Minibinder design against a PerC family transcriptional regulator from Kluyvera

Target sequence: MSAEINALIVLAQLNETKGFYRRALRLWREISTHFDADKAQCRLASEKIDNCSLHLRIKSPHDAPAGNDKKQHVERDKLKIQQLLKQGYSIKEVQHMTGRSSAFIYKYNPRSKPIH

Starting binder sequence: SPLSPEEYAALARREREQRQAELAVLYPINRTLERIVQATIPALRYVQRNGGGEEAARLKALYRRILKPLFAIEAVVEERLDLLELQQADDADD

Computed backbone of the complex, before any changes:
Amino acid sequence: MSAEINALIVLAQLNETKGFYRRALRLWREISTHFDADKAQCRLASEKIDNCSLHLRIKSPHDAPAGNDKKQHVERDKLKIQQLLKQGYSIKEVQHMTGRSSAFIYKYNPRSKPIH
Amino acid sequence: SPLSPEEYAALARREREQRQAELAVLYPINRTLERIVQATIPALRYVQRNGGGEEAARLKALYRRILKPLFAIEAVVEERLDLLELQQADDADD
């Protein structure tokens, strides 16, 4: 069994758990085209491709990937944003470092909003 | 000096507009890349099951040389789409 296939499977499963179905879909397609993949691995990849594709077609916010992950990331990113802004980084620099929108960063700027 | 609320609003609006424009381009690109990959899978599987000789080996190598760069491009597009969608969700919560 190829170490590359095992790494792809682990990464695909991780991305599914995190709700990154586009990334998981690509990884399952890489597995299904891998020459070292056995019949069971190809069958698993085909099932996962169908499942990931279904998730990507659903547009409901409640069915959207990473709903709970998004809320968990809010607290972690809030603290990181506050720390970076205190260190003097610009909004654009903080956006690059955290991946959050400028509106999100402004929301958690300690100088711009009262603390609840 | 910190940005005024009006300056932040203008920045946020420009960012949203740029994000929507980029998404309108990236979604069709991502869909096209996925379709290309899906179209090659049956041919690759046929060669893997039935291929022999030098021609089958060359066909397999060509598909791997084509698919590998496509997966790499797809990964870059996916990462950008995931980031833009996160930022879009950020704005929707506000």

All structures and outcomes described here come from computation, and none has been measured in an experiment.

Round 1. L11M is predicted to be neutral. In the binder's first helix, Leu11 rests against target Ser102, whereas the longer, more flexible methionine reaches target Ile91 and Lys92. One small contact seems to be traded for another of similar worth, and the starting design remains the baseline.

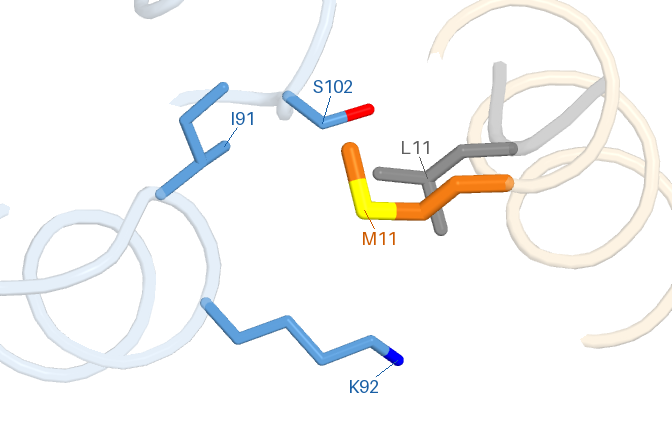
L11M beside target Ile91, Lys92 and Ser102, with the old side chain in gray, the new one in orange and target residues in blue. Only one of the repeated predictions is pictured each time, with dashes for its possible hydrogen bonds; the text goes by what most predictions agree on, which may be fewer bonds.

Round 2. Q48L is disfavored by the calculation. Gln48, in the first helix, only grazes target His34 and Phe35. Leucine settles against Phe35, a reasonable hydrophobic pairing, but binder Leu44 loses its contact with target Thr33. The new contact may come at the expense of the packing one turn away, so Gln48 stays.

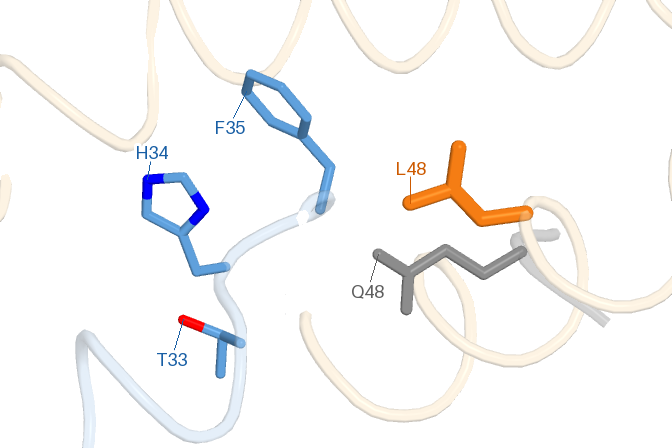
Q48L with target Thr33, His34 and Phe35.

Round 3. E15H+R64Q+D82S+D91E is predicted to be strongly deleterious, and the binder can no longer be placed reliably. In the baseline, Glu15 of the first helix hydrogen-bonds to target Gln95 and Ser102. On the second helix, Arg64 lies against target Phe35, Asp82 forms salt bridges with target Arg22 and Arg23, and Asp91 hydrogen-bonds to target Ser101. Removing the charges at 15 and 82 is a plausible cause, but the swaps cannot be judged separately, and all are dropped.

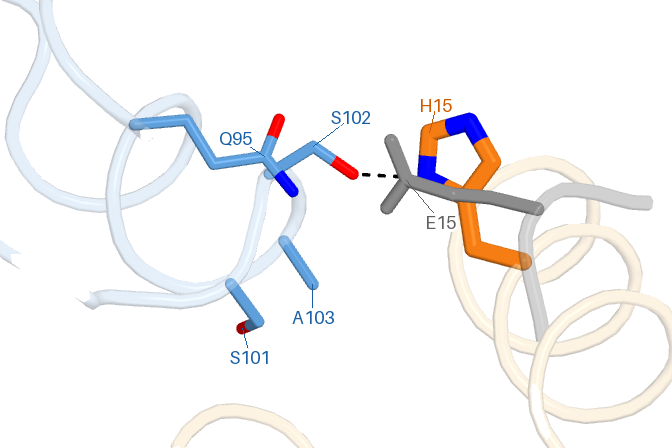
E15H with target Gln95, Ser101, Ser102 and Ala103.

Round 4. E85V is predicted to destabilize the complex severely. Glu85, in the second helix, makes a salt bridge with target Arg22, and with valine there the model finds no dependable binding arrangement. Valine is short, uncharged and less suited to a helix. That one swap does so much suggests the charge pair is important, and Glu85 is retained.

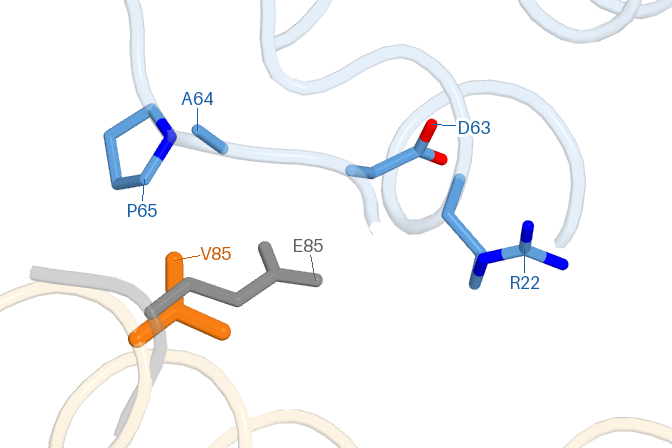
E85V with target Arg22, Asp63, Ala64 and Pro65.

Round 5. D82P is heavily disfavored by the calculation, again leaving the binder's position uncertain. Asp82 sits against target Phe20 and pairs with target Arg22 and Arg23. Proline removes the carboxylate and also lacks the backbone NH that a helix needs. Either the lost charge or a distorted second helix could account for the result, and the baseline stands.

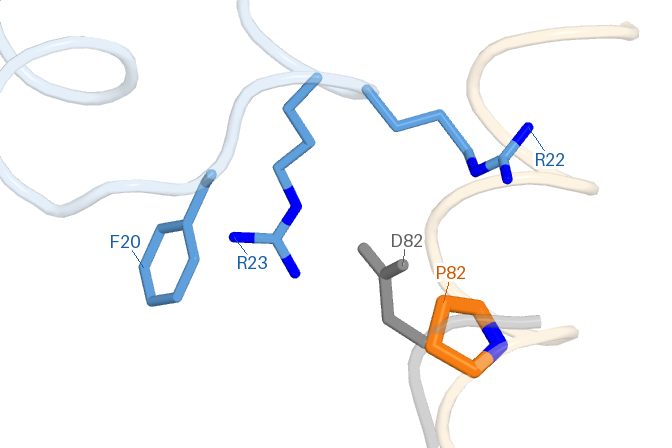
D82P with target Phe20, Arg22 and Arg23.

Round 6. E34D+E78S+L83K+Q87A is predicted to be deleterious. In the first helix, Asp34 gains a salt bridge with target Arg29, but the second helix gives up a good deal. Glu78 lies among target Arg22, Arg23 and Arg26 and pairs with the last, while serine touches only Arg22. Lys83 loses leucine's contact with target Gly99, and Ala87 loses glutamine's contacts along target Gly99 to Ser101. Binder Phe71 also slips off target Arg26. These losses probably outweigh the new charge pair, and the set is discarded.

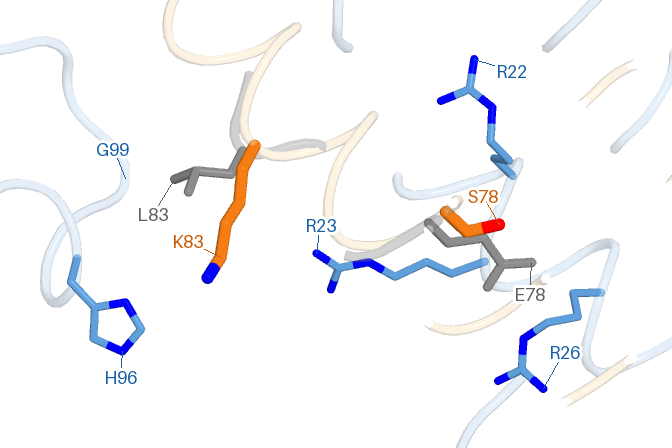
E78S and L83K with target Arg22, Arg23, Arg26, His96 and Gly99.

Round 7. With L3F, the predicted effect is neutral. Leu3, in the binder's N-terminal loop, just brushes target Tyr106. Phenylalanine lies against target Ile91, and its backbone hydrogen-bonds to Tyr106. Further off, binder Arg45 gains a hydrogen bond to target Ser46, while binder Glu15 loses its bond to target Gln95. The extra contacts at this edge bring no net advantage, so Leu3 remains.

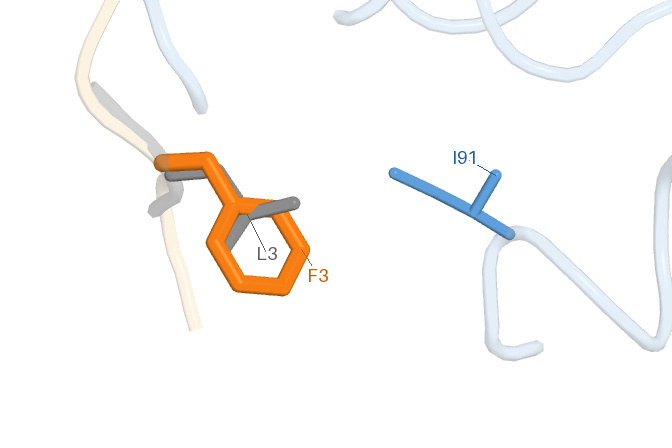
L3F with target Ile91.

Round 8. N30Q+E74D+L86H+D94E is predicted to destabilize the complex greatly, with no trustworthy pose to inspect. Beforehand, Asn30 in the first helix and Asp94 at the C-terminus make only glancing contacts, while Glu74 and Leu86 in the second helix lean on target Arg26 and Arg100, respectively. Histidine may suit the basic surroundings of Arg100 poorly, but the contacts do not explain so large an effect. None of the swaps is kept.

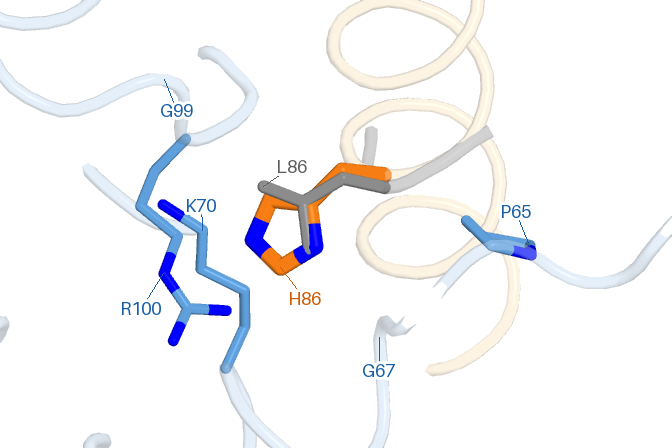
L86H with target Pro65, Gly67, Lys70, Gly99 and Arg100.

Round 9. R64Y comes out neutral in the calculation. Arg64, in the second helix, lies against the ring of target Phe35. Tyrosine does not take over that contact and only skims target His34 and Asp36, while binder Gln87 loses touch with target Arg100. The contact between arginine and ring therefore looks dispensable, though with nothing gained the baseline keeps Arg64.

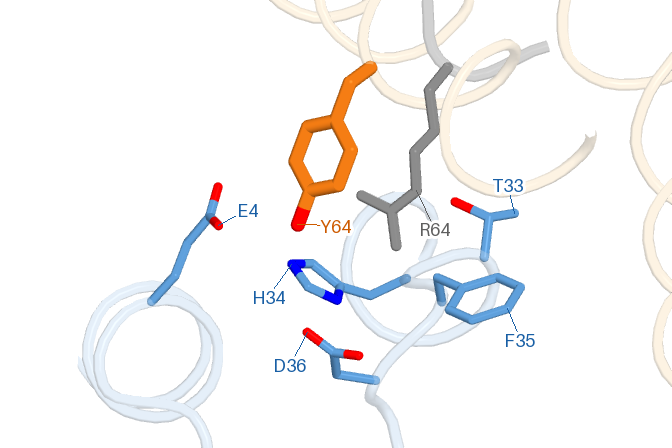
R64Y with target Glu4, Thr33, His34, Phe35 and Asp36.

Round 10. E34D is predicted to be beneficial. Glu34 hardly engages target Arg29, whereas aspartate, with the same charge on a shorter side chain, forms a salt bridge with it. Binder Ile41 now meets Arg29 too, although binder Gln87 lets go of target Gly99 and Arg100. The shorter reach apparently places the carboxylate better, which also suggests that the penalty in round 6 came from the other swaps. This design becomes the baseline.

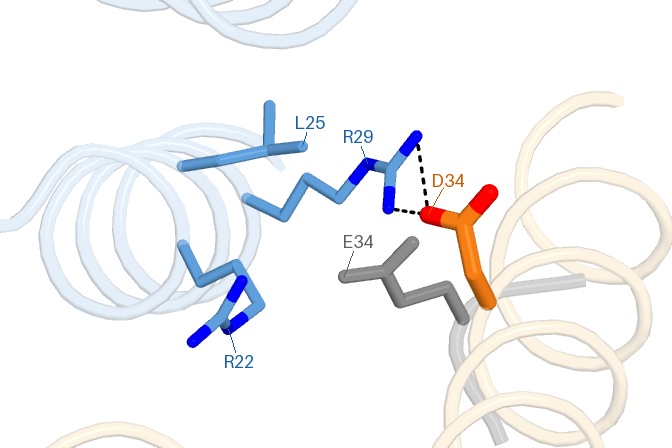
E34D with target Arg22, Leu25 and Arg29.

Round 11. F71K+D82E+L83S+D91N is strongly disfavored by the calculation, which no longer settles on a credible complex. All the swaps fall in the second helix. Phe71 spreads across target Arg26, Arg29 and Glu30, so lysine removes a broad aromatic surface and brings a positive charge near arginines. Glu82 lengthens the acid that serves target Arg22 and Arg23, Ser83 shrinks the side chain facing target Gly99, and Asn91 neutralizes the partner of target Ser101. Lys71 is a natural suspect, but it is not tested alone. The baseline is unchanged.

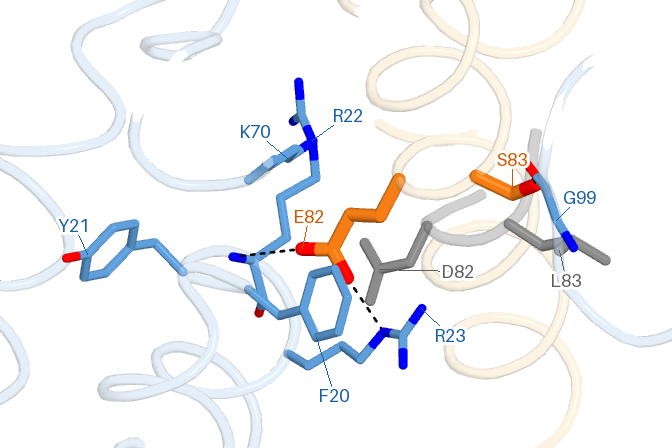
D82E and L83S with target Phe20, Tyr21, Arg22, Arg23, Lys70 and Gly99.

Round 12. L86M is predicted to leave stability about where it was. In the current baseline, Leu86 of the second helix makes only slight contact with target Gly99. Methionine lies along both Gly99 and Arg100, and binder Gln87 recovers its hydrogen bond to the Gly99 backbone. The flexible chain seems to fit this target loop, but the fuller contact earns no clear advantage and the swap is not adopted.

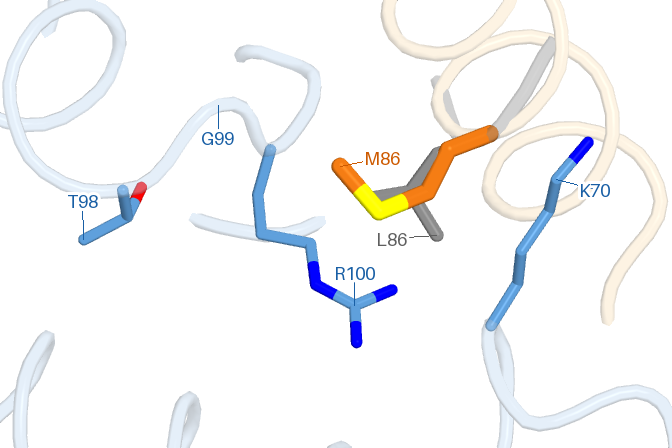
L86M with target Lys70, Thr98, Gly99 and Arg100.

Round 13. P5E+E79D+A89E+D90E is predicted to destabilize the complex. In the second helix, Asp79 gains a salt bridge with target Arg23. However, Glu89 largely loses alanine's contact with target Lys70, and Glu90 keeps aspartate's salt bridge to target Arg100 but not the one to Lys70. In the first helix, Glu5 finds no lasting partner, Tyr8 leaves target Tyr106 as Leu3 and Leu11 move onto it, and Ile41 leaves target Arg29. Acidic residues seem to help only when well placed, even against a basic surface. The set is dropped.

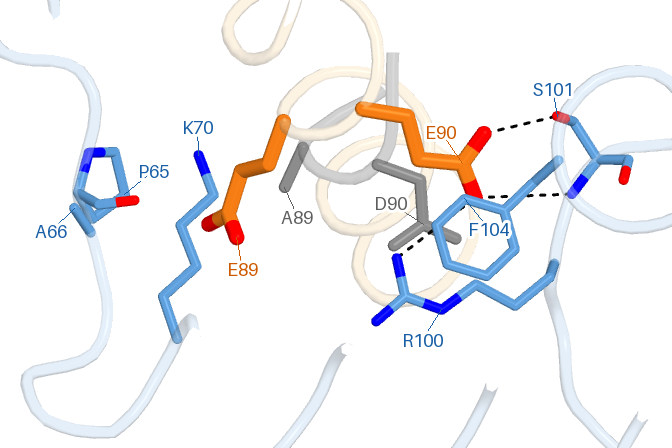
D90E and A89E with target Pro65, Ala66, Lys70, Arg100, Ser101 and Phe104.

Round 14. E85M is predicted to be highly deleterious. Methionine cannot replace the salt bridge from Glu85 to target Arg22, and the binder's placement becomes unreliable. Unlike the valine of round 4, it is long and comfortable in a helix, so the missing negative charge is the likeliest common cause. Glu85 stays.

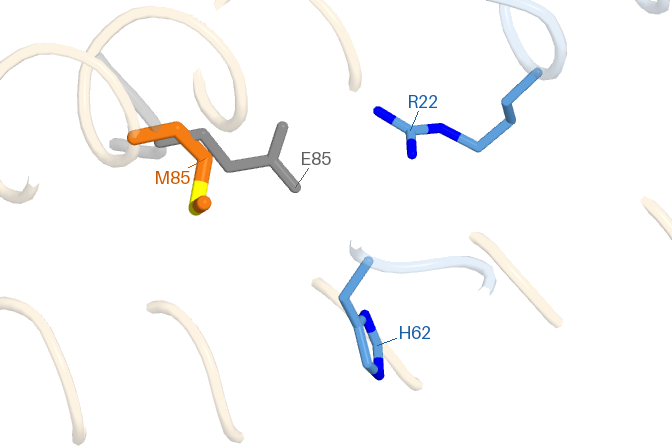
E85M with target Arg22 and His62.

Round 15. The swap A56I is disfavored by the calculation. Ala56, early in the second helix, is only just within reach of target Phe35, and isoleucine makes fuller contact with the ring. No contact is lost elsewhere, so the interface does not explain the penalty, though a beta-branched residue may suit the helix less well than alanine. As in round 2, more hydrophobic bulk beside Phe35 does not pay, and Ala56 is retained.

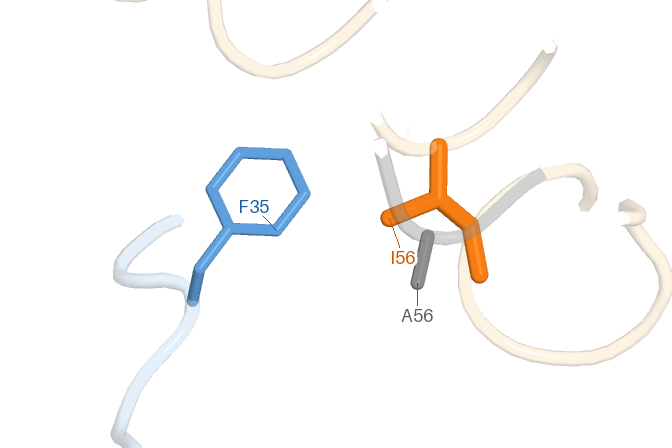
A56I with target Phe35.

Round 16. N30Y+Q38E+E74Q+L86M is predicted to stabilize the complex. Tyr30 lies against target Arg22, which asparagine scarcely reached. Glu38 gives up glutamine's hydrogen bond to target Arg29, while neighboring binder Val37 comes into contact with that arginine. Gln74, like the glutamate before it, is only loosely engaged near target Arg26, and Met86 rests on target Gly99. An aromatic ring against an arginine is an attractive explanation, especially since L86M alone was neutral, but no single swap can be credited. All four enter the baseline.

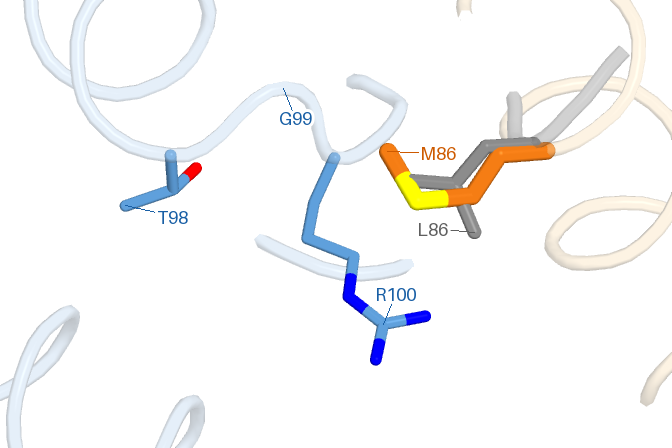
L86M with target Thr98, Gly99 and Arg100.

Round 17. For D94Q, the calculation is indifferent. Asp94, the binder's last residue, has no persistent partner in this baseline, while glutamine touches target Ala103. A small contact at a probably mobile chain end would be expected to add little, and Asp94 remains.

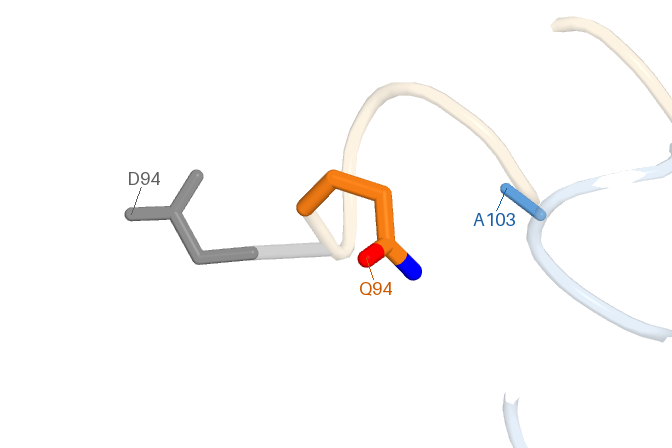
D94Q with target Ala103.

Round 18. P42A is favored by the calculation. Neither proline nor alanine at this position in the first helix keeps contact with the target, so the effect is presumably indirect. Binder Tyr27 now meets target Asp63, binder Arg31 forms a salt bridge with that same aspartate, and binder Arg64 hydrogen-bonds to the backbone of target Thr33. Binder Lys60 leaves target Phe35. Alanine restores a backbone NH and may let the helix present these side chains better. The swap joins the baseline.

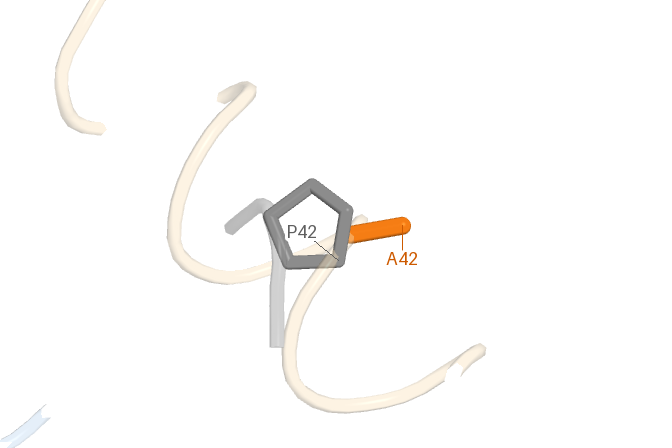
P42A, with no target residue near enough to be drawn.

Round 19. E85M, now on the updated baseline, is predicted to be deleterious. Glu85 pairs with target Arg22 and touches target Pro65. Methionine lies against Arg22 and target Pro61 but cannot form the salt bridge, and binder Tyr27 and Arg31 both lose target Asp63. The penalty is milder than in round 14, perhaps because the improved interface can hold the pose, yet the charge still appears to matter. Glu85 is kept.

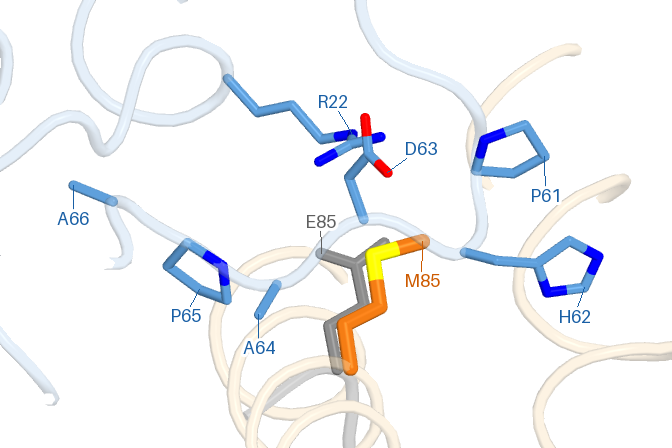
E85M with target Arg22 and the stretch from Pro61 to Ala66.

The best design is the baseline from round 18, which carries N30Y+E34D+Q38E+P42A+E74Q+L86M. It has a confidently modelled interface and is strongly favored over the starting design by the calculation.

Final binder sequence: SPLSPEEYAALARREREQRQAELAVLYPIYRTLDRIVEATIAALRYVQRNGGGEEAARLKALYRRILKPLFAIQAVVEERLDLLEMQQADDADD

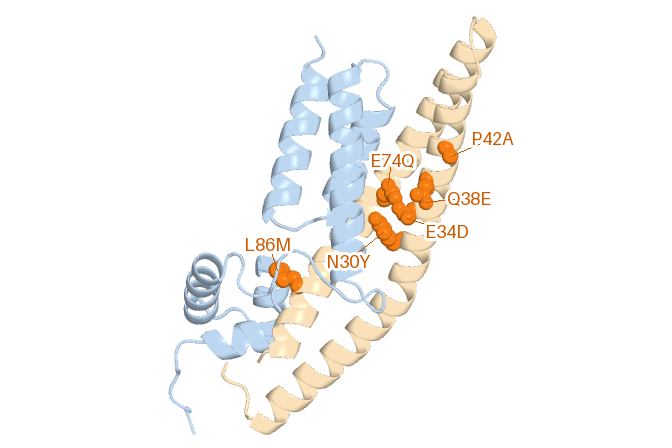
The whole final complex, with the target in pale blue, the binder in pale orange and side chains that differ from the start as orange spheres.

The predictions favor, above all, well-placed acidic side chains facing the target's arginine-rich helix. The clearest evidence is for binder Glu85 against target Arg22, and for aspartate over glutamate at binder position 34 against target Arg29. Binder Asp82 and Glu78 extend this network to target Arg23 and Arg26, although they were changed only in groups or, for Asp82, to proline. Aromatic and aliphatic side chains complete the patch in the model, with binder Phe71 across target Arg26, Arg29 and Glu30, Tyr30 against target Arg22, and Ile41, Leu44 and Leu67 around target Thr33.

A second modelled patch, from target Gly99 to Phe104, takes mostly polar partners. Binder Asp90 pairs with target Arg100, while binder Gln87, Asp91 and Glu15 hydrogen-bond to the Gly99 backbone, Ser101 and Ser102, respectively. Binder Leu83 and Met86 supply nonpolar contact at Gly99. The predictions also favor alanine over proline at binder position 42, a change that brings binder Tyr27 and Arg31 onto target Asp63.

Binder positions 3, 11, 64, 86 and 94 each tolerate the swap tried there alone, with no predicted gain. What the predictions disfavor is an uncharged, hydrophobic residue at 85, proline at 82, added hydrophobic bulk at 48 or 56 beside target Phe35, and changing several of the second helix's established contacts at once.